# A nanobody against a cold-shock domain protein

A tryptophan lies on one of the strands that form this site, with other aromatic side chains nearby and charged loops around the edges. The target is a CSD (cold-shock domain) protein from Erysipelotrichales, possibly just one domain of it, and the binder is a nanobody. All structures and binding outcomes here are computed, and none is measured.

Target sequence: MLSKDEDRCVHGTCIWFSDEKGYGFLLSDDGVSSMVHYTDIKEPGFKRLYRGQRVTYEELETEKGRSARRVKYVKDFTSIADHSSL

Starting nanobody: DVQLVESGGGLVQPGGSLRLSCAYSGSGARVQAVDWYRQAPGKERELVAGILLIRGFYADSTNYADSVKGRFTISRDSAKNTVYLQMNSLKPEDTAVYYCNAIATRGKVVEFYWGQGTQVTVSS

Backbone model:
Amino acid sequence: MLSKDEDRCVHGTCIWFSDEKGYGFLLSDDGVSSMVHYTDIKEPGFKRLYRGQRVTYEELETEKGRSARRVKYVKDFTSIADHSSL
Amino acid sequence: DVQLVESGGGLVQPGGSLRLSCAYSGSGARVQAVDWYRQAPGKERELVAGILLIRGFYADSTNYADSVKGRFTISRDSAKNTVYLQMNSLKPEDTAVYYCNAIATRGKVVEFYWGQGTQVTVSS
Repeated sequence: MLSKDEDRCVHGTCIWFSDEKGYGFLLSDDGVSSMVHYTDIKEPGFKRLYRGQRVTYEELETEKGRSARRVKYVKDFTSIADHSSL
Repeated sequence: DVQLVESGGGLVQPGGSLRLSCAYSGSGARVQAVDWYRQAPGKERELVAGILLIRGFYADSTNYADSVKGRFTISRDSAKNTVYLQMNSLKPEDTAVYYCNAIATRGKVVEFYWGQGTQVTVSS
């Protein structure tokens, strides 16, 4: 549950992820990078992302830079169609 | 327009070492990560090692396939725009064409680039 002023849903791409270290980096479609920890990936069965994986997430500012929360895979049909209908 | 040029492949005896280089260049795009992949005859291309080239706290973070941990080391020289793969204790099973791969950004666009590959052959 995030603040009502920060209810942002961002689309982006995983640029790098380390299974060993349990974190990676996402690049938003607006060009902003965010760190993602595996515990913030909210998909069943996976605690990782692959390079090139399309995702949606919430951005939060931290002392080390931006972090991603509630990271979910983009379903090509549903998520993309909803955004492009604007 | 990111160009990747691999070098350093060759024939080596088991137990030997090689260092592969991946020189990346181009304008208008920022290289964010470089991975090494390999493909042996009759097998699928597989990840070997990767390195994150972003700035800040997580710069130079690395990732390795289990089969090469402890034997291979990925590194970079930022002044030369080059990523290296030091391969020690080589085994015949490491025989493959080795490819570097870059993920780069051009504004909002994410692009993937492949090199042409360099052959590594481990044989007595």

Numbering runs sequentially along each chain, without an antibody scheme. Substitutions are always in the binder, and each variant is compared with the parent sequence, the best design up to that point.

## CDR2 and the strand face

The way I see it, I54V in CDR2 is a predicted gain for binding. The isoleucine rests against target F25, while the valine, one carbon smaller, meets target S33. A shorter side chain may let the loop settle more easily, though the contact swap alone does not show why. V54 enters the parent sequence.

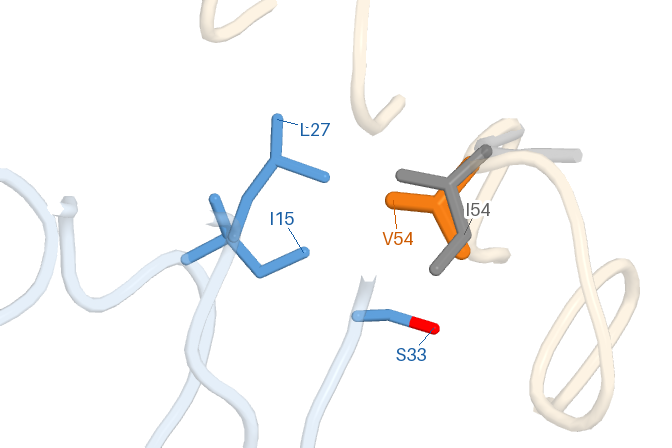
I54V with target I15, L27 and S33, the old binder laid onto the new pose; in close-ups the old side chain is gray, the new one orange and target residues blue. Throughout, dashed lines are the polar contacts of just the one model drawn; the description keeps to bonds found in a majority of the models.

As a result of Y58H, also in CDR2, predicted affinity falls. The tyrosine spreads across target F25, S33, S34 and M35 and hydrogen-bonds to the backbone of target R66. With histidine, the complex cannot be placed reliably. The smaller, more polar ring probably covers this patch less well, and Y58 stays.

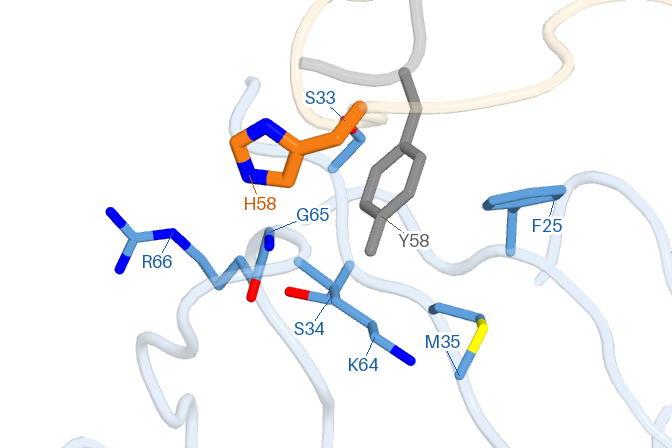
Y58H laid onto the earlier design's pose, with target F25, S33, M35 and R66.

The Q32L/L52W variant is predicted to bind far worse. In the parent, Q32 of CDR1 lies against target L27, and L52 of CDR2 against target I15 and F25. The variant has no dependable binding geometry. Tryptophan may crowd the leucine's space, but the two substitutions cannot be separated, and neither is kept.

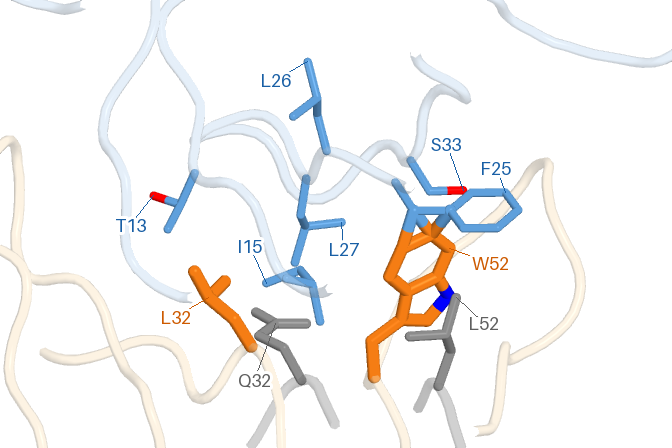
Q32L/L52W with target I15, F25 and L27.

## CDR3 contacts

Honestly, I103L in CDR3 looks like an improvement in predicted binding. Both side chains touch target I15 and R51, so the contacts do not explain it. Leucine branches farther from the backbone and may simply fit between them more comfortably. L103 is carried forward.

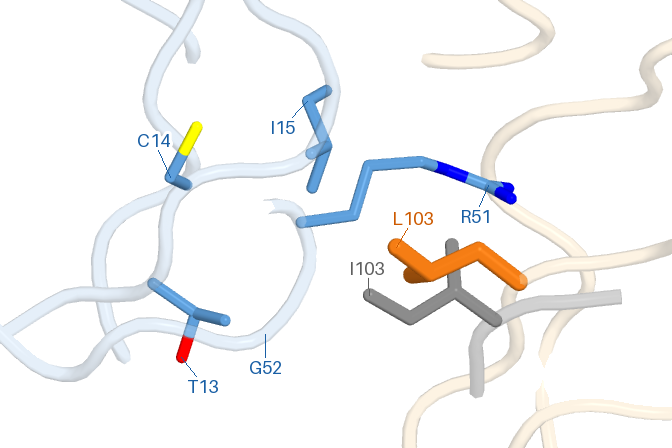
I103L with target I15, R51 and G52.

I read V110A/F112L, both in CDR3, as a large predicted loss. Position 110 keeps target T13 and adds I80. At 112, leucine keeps target R51 but gives up G52 and D82, turning to I80 and forming backbone hydrogen bonds with A81 and H83 in the target's tail. Binder A33 gains a backbone hydrogen bond to R51, while binder L103 loses that arginine. Contacts with the tail apparently do not make up for smaller side chains here, and the parent stands.

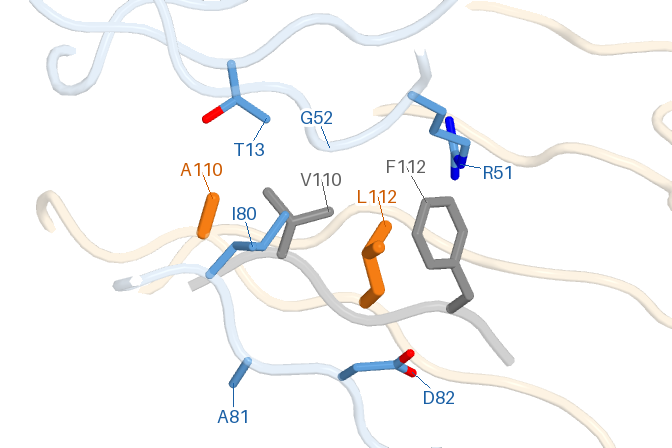
V110A/F112L with target T13, R51, G52 and I80.

With L103R/T105M in CDR3, computed affinity drops sharply. The parent's L103 sits against target I15 and R51, and its T105 only grazes target L27. No trustworthy complex emerges for the variant. An arginine beside target R51 could bring repulsion, although the methionine may also contribute. Both are discarded.

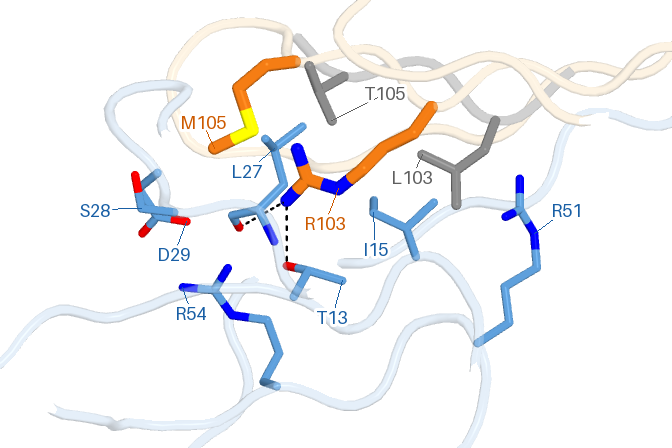
L103R/T105M with target I15, L27 and R51.

## Across the three loops

The Q32M/F57L variant probably binds far worse, according to the prediction. Q32 in CDR1 normally touches target L27, and the ring of F57 in CDR2 lies along target K64 and G65. The variant's placement is uncertain. Leucine may be a poor stand-in for a flat ring against that loop, but Q32M is not tested alone. The parent is unchanged.

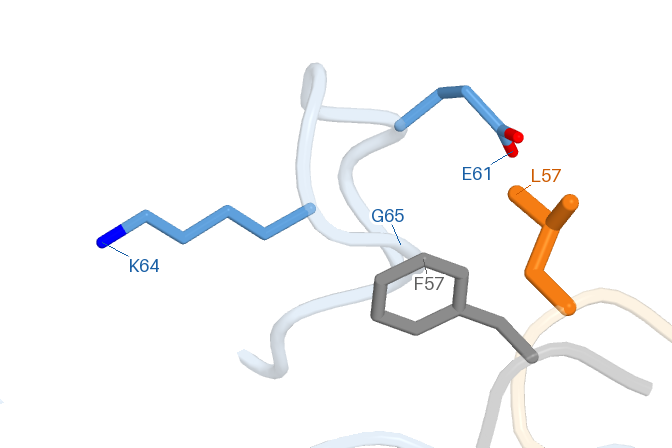
F57L with target E61, K64 and G65.

Frankly, L52P/K108R looks like a step backward in modelled binding. Proline in CDR2 loses the leucine's hold on target I15 and F25 and finds no lasting partner. In CDR3, position 108 leaves target D29 and merely brushes target R54 and F77. Binder Y58 also comes off target F25, S33 and S34, suggesting that proline disturbs CDR2 more widely. The pair is dropped.

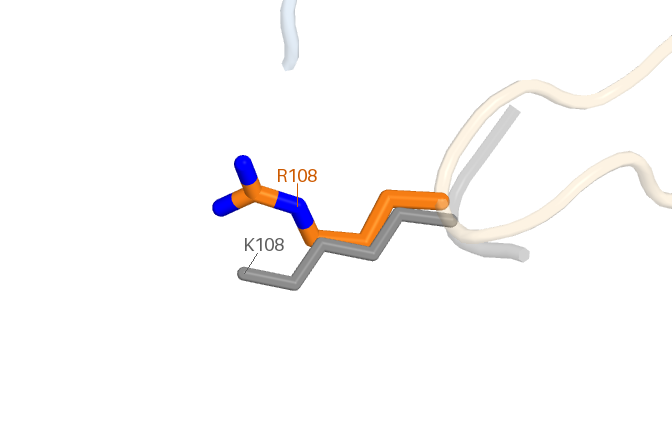
K108R, the old binder laid onto the new pose, with no target residue close enough to draw.

As I see it, L52I is a large predicted loss for binding. Isoleucine keeps target I15 and F25 and adds W16, but binder V54 loses target S33. Binder F112 forms backbone hydrogen bonds with target A81 and H83, and binder Y113 touches H83. These changes hardly explain so large a drop; branching next to the backbone may suit CDR2 poorly. L52 stays.

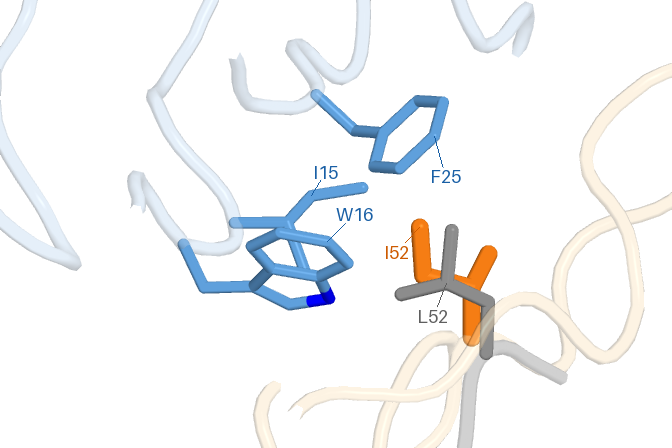
L52I with target I15, W16 and F25.

As a result of D35N/F112Y, much of the predicted affinity is lost. In the parent, D35 of CDR1 forms a salt bridge with target R51, and F112 of CDR3 touches target R51, G52 and D82. The variant yields no credible arrangement. Asparagine removes the charge and tyrosine adds a hydroxyl, so either could upset the fit around the arginine. Neither is retained.

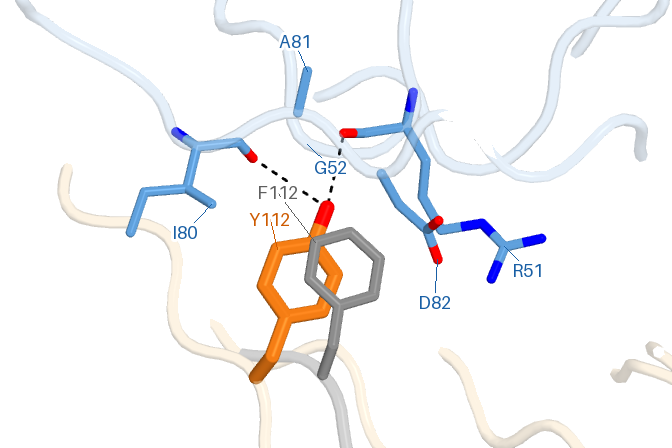
F112Y with target R51, G52 and D82.

The L52K/Y58R variant is expected to bind far worse. These CDR2 substitutions replace the leucine on target I15 and F25, and the tyrosine that spans target F25 and M35 and hydrogen-bonds to the R66 backbone. The model cannot settle on a complex. Positive charges plausibly suit this largely nonpolar surface badly, particularly near target K64 and R66. The parent remains.

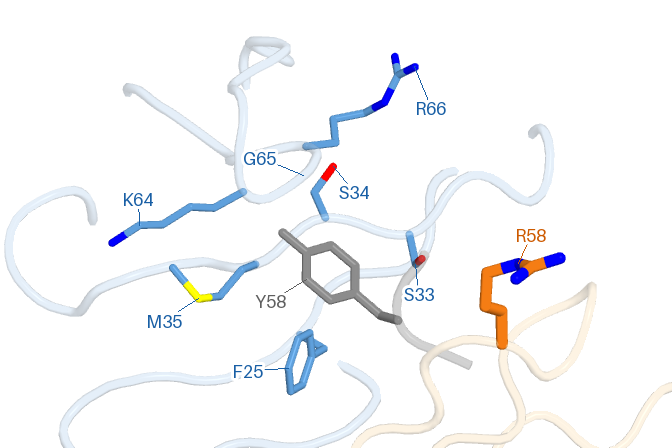
Y58R laid onto the earlier design's pose, with target F25, M35, K64 and R66.

Honestly, Q32N in CDR1 looks like a setback in predicted binding. The shorter amide still touches target L27, and binder L52 even gains target W16. The contacts leave the decline unexplained, and Q32 is kept.

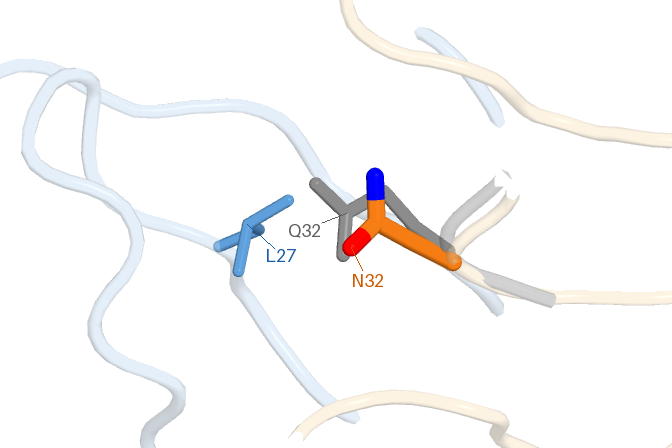
Q32N with target L27.

To my eye, F57D in CDR2 is a large predicted loss. The phenylalanine lies along target K64 and G65, whereas the aspartate variant has no reliable docking. An acid near a lysine might seem attractive, but this position appears to need the ring's broad nonpolar surface. F57 stays.

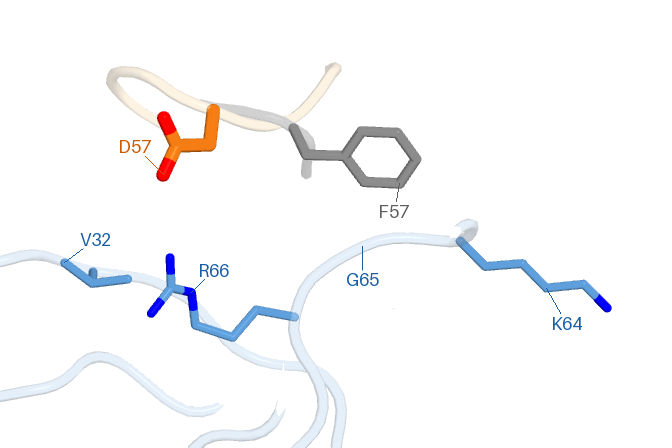
F57D laid onto the earlier design's pose, with target K64, G65 and R66.

## Target R51 and the neighboring strands

With A33S/D35E in CDR1, predicted affinity rises. The alanine only skims target R51. Serine hydrogen-bonds to it through both backbone and side chain, and also to the backbone of target I15. Glutamate preserves the salt bridge and now rests against R51 as well. The added hydroxyl and longer acid probably enclose the arginine better, though neither can be credited alone. Both join the parent sequence.

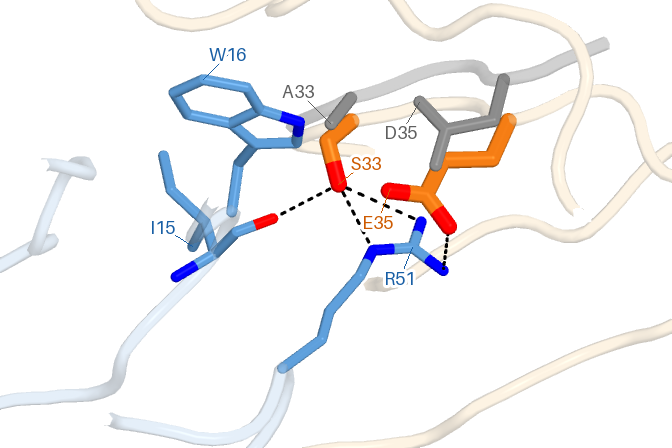
A33S/D35E with target I15, W16 and R51.

The F112W variant binds worse, going by the prediction. Phenylalanine at this CDR3 position touches both target R51 and G52, while tryptophan keeps only G52. The larger ring may not fit beside the arginine, so F112 remains.

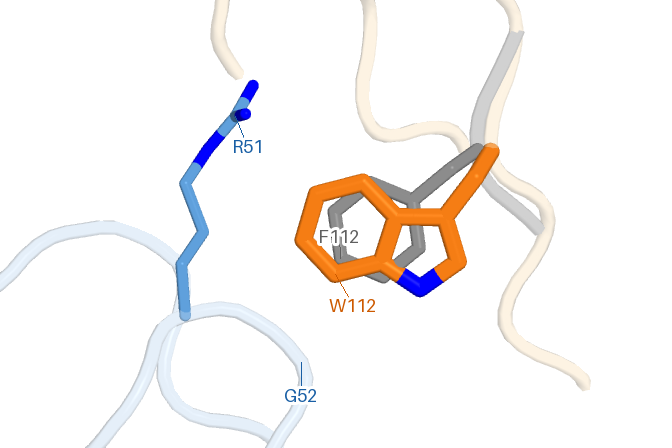
F112W with target R51 and G52.

Frankly, L52T in CDR2 looks like a long step backward in computed binding. Threonine holds target I15 but trades F25 for L27, and binder Y58 loses target F25, S33 and S34. Binder W114 gains hydrogen bonds to target D82 and H83, again in the tail. Like isoleucine, threonine branches beside the backbone, and it is also smaller and more polar than leucine, which may loosen the loop's fit. L52 is retained.

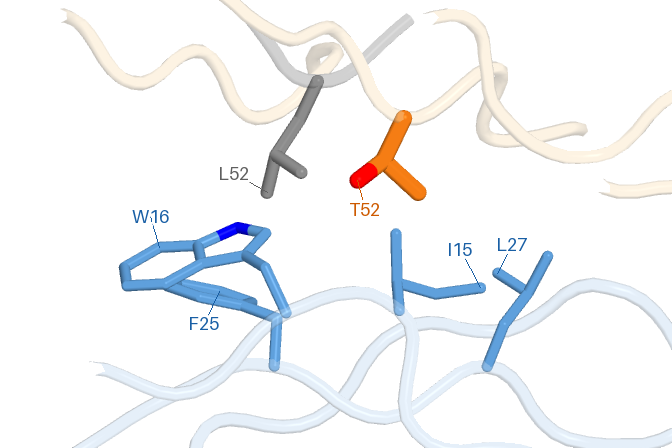
L52T with target I15, W16, F25 and L27.

The way I see it, V34I/E35K in CDR1 is a heavy predicted loss. Position 34 only grazes target R51 with either residue. At 35, lysine still touches R51 but replaces the salt bridge with a like charge, the likeliest cause. Elsewhere, binder Q32 gains target I15 and binder V54 loses target S33. In the framework, T62 gains a backbone hydrogen bond to target K21, and K69 moves away from that lysine to pair with target E20. These gains do not compensate, and the pair is set aside.

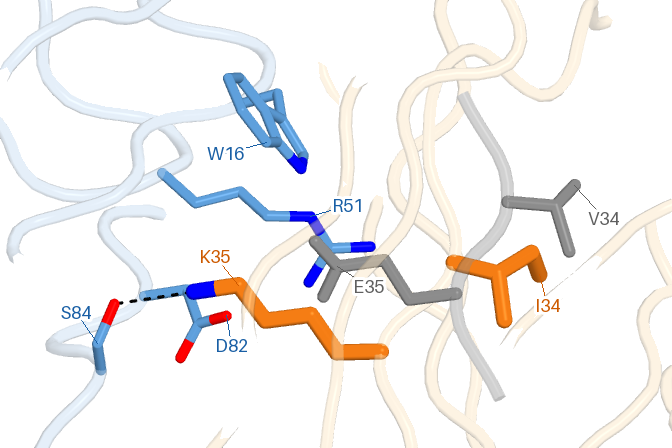
V34I/E35K with target W16, R51 and D82.

## The acidic loop and the strand face

As a result of T105S/K108R in CDR3, predicted affinity increases. T105 has no consistent partner, while serine lightly touches target L27. K108 only brushes target D29 and R54, whereas arginine lies against D29 and forms a salt bridge with target D30. The binder also repositions: Q32 gains target I15, L52 gains target W16, and V54 moves from target S33 to F25, while F57 loses target G65 and Y58 loses target S33. Arginine plausibly suits the acidic loop, but it missed that loop when paired with L52P, so its value seems to depend on context. Both substitutions are carried forward.

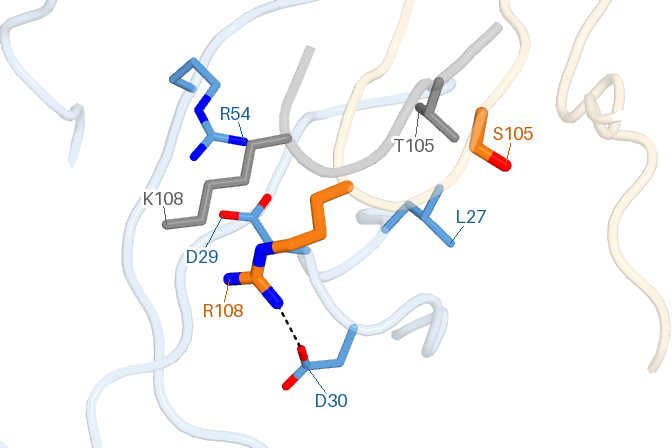
T105S/K108R with target L27, D29, D30 and R54.

The E35D/L52P variant is predicted to bind far worse. Aspartate in CDR1 keeps the contact and salt bridge with target R51, but proline in CDR2 holds only target I15, losing W16 and F25. As the binder moves, its Q32 loses target I15 and its S33 loses hydrogen bonds to the I15 backbone and R51. New contacts from binder R30, V54 and S61 to target D29, L27 and W16, respectively, do not offset this. Proline is the stronger suspect, though it is not isolated, and neither substitution is kept.

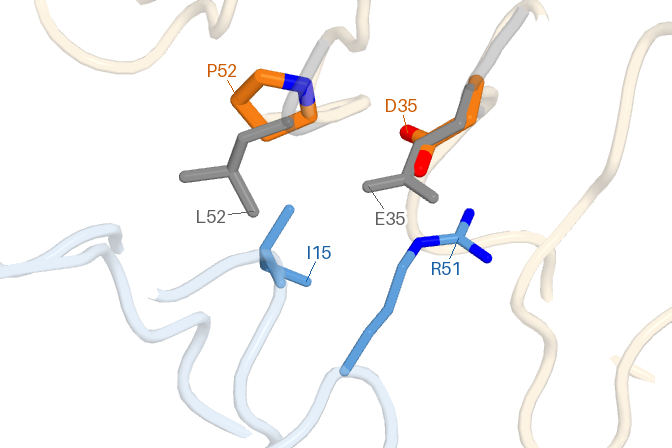
E35D/L52P with target I15 and R51, the old binder laid onto the new pose.

## The whole interface

The best design is the parent sequence reached with T105S/K108R. It carries A33S/D35E/I54V/I103L/T105S/K108R, has a confidently modelled interface, and is predicted to bind far better than the start.

Final nanobody: DVQLVESGGGLVQPGGSLRLSCAYSGSGARVQSVEWYRQAPGKERELVAGILLVRGFYADSTNYADSVKGRFTISRDSAKNTVYLQMNSLKPEDTAVYYCNALASRGRVVEFYWGQGTQVTVSS

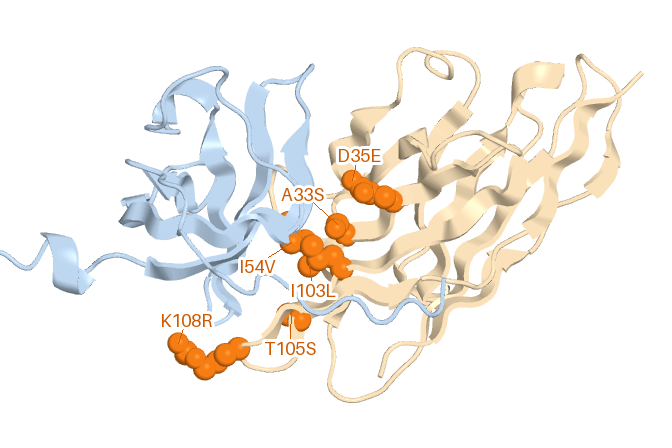
The final complex, with the target pale blue, the binder pale orange and side chains that differ from the start as orange spheres.

The predictions favor surrounding target R51 with an acid at binder position 35, hydrogen bonds from S33 and N101, and nonpolar contact from L103 and F112. On the strands, they favor leucine specifically at 52 against target I15, W16 and F25, a small valine at 54, and tyrosine at 58 over target Y23, F25 and M35. Binder F57 supplies a ring against target K64, and Q32 reaches target I15 and L27.

At the edges, the favored design pairs R108, alongside a small S105, with target D29 and D30, and sets V110 against target T13. Framework residues S61, T62, N63 and K69 meet the stretch from target W16 to Y23, though none of them is varied here.

The predictions disfavor positive charge beside target R51, charged residues in place of CDR2's nonpolar contacts, and every tested replacement of binder Q32, L52, F57, Y58 or F112, some tried only in pairs. Extra contacts with the target's tail appear in variants with poorer predicted binding, so the models favor a close fit to R51 and the strands over a wider footprint.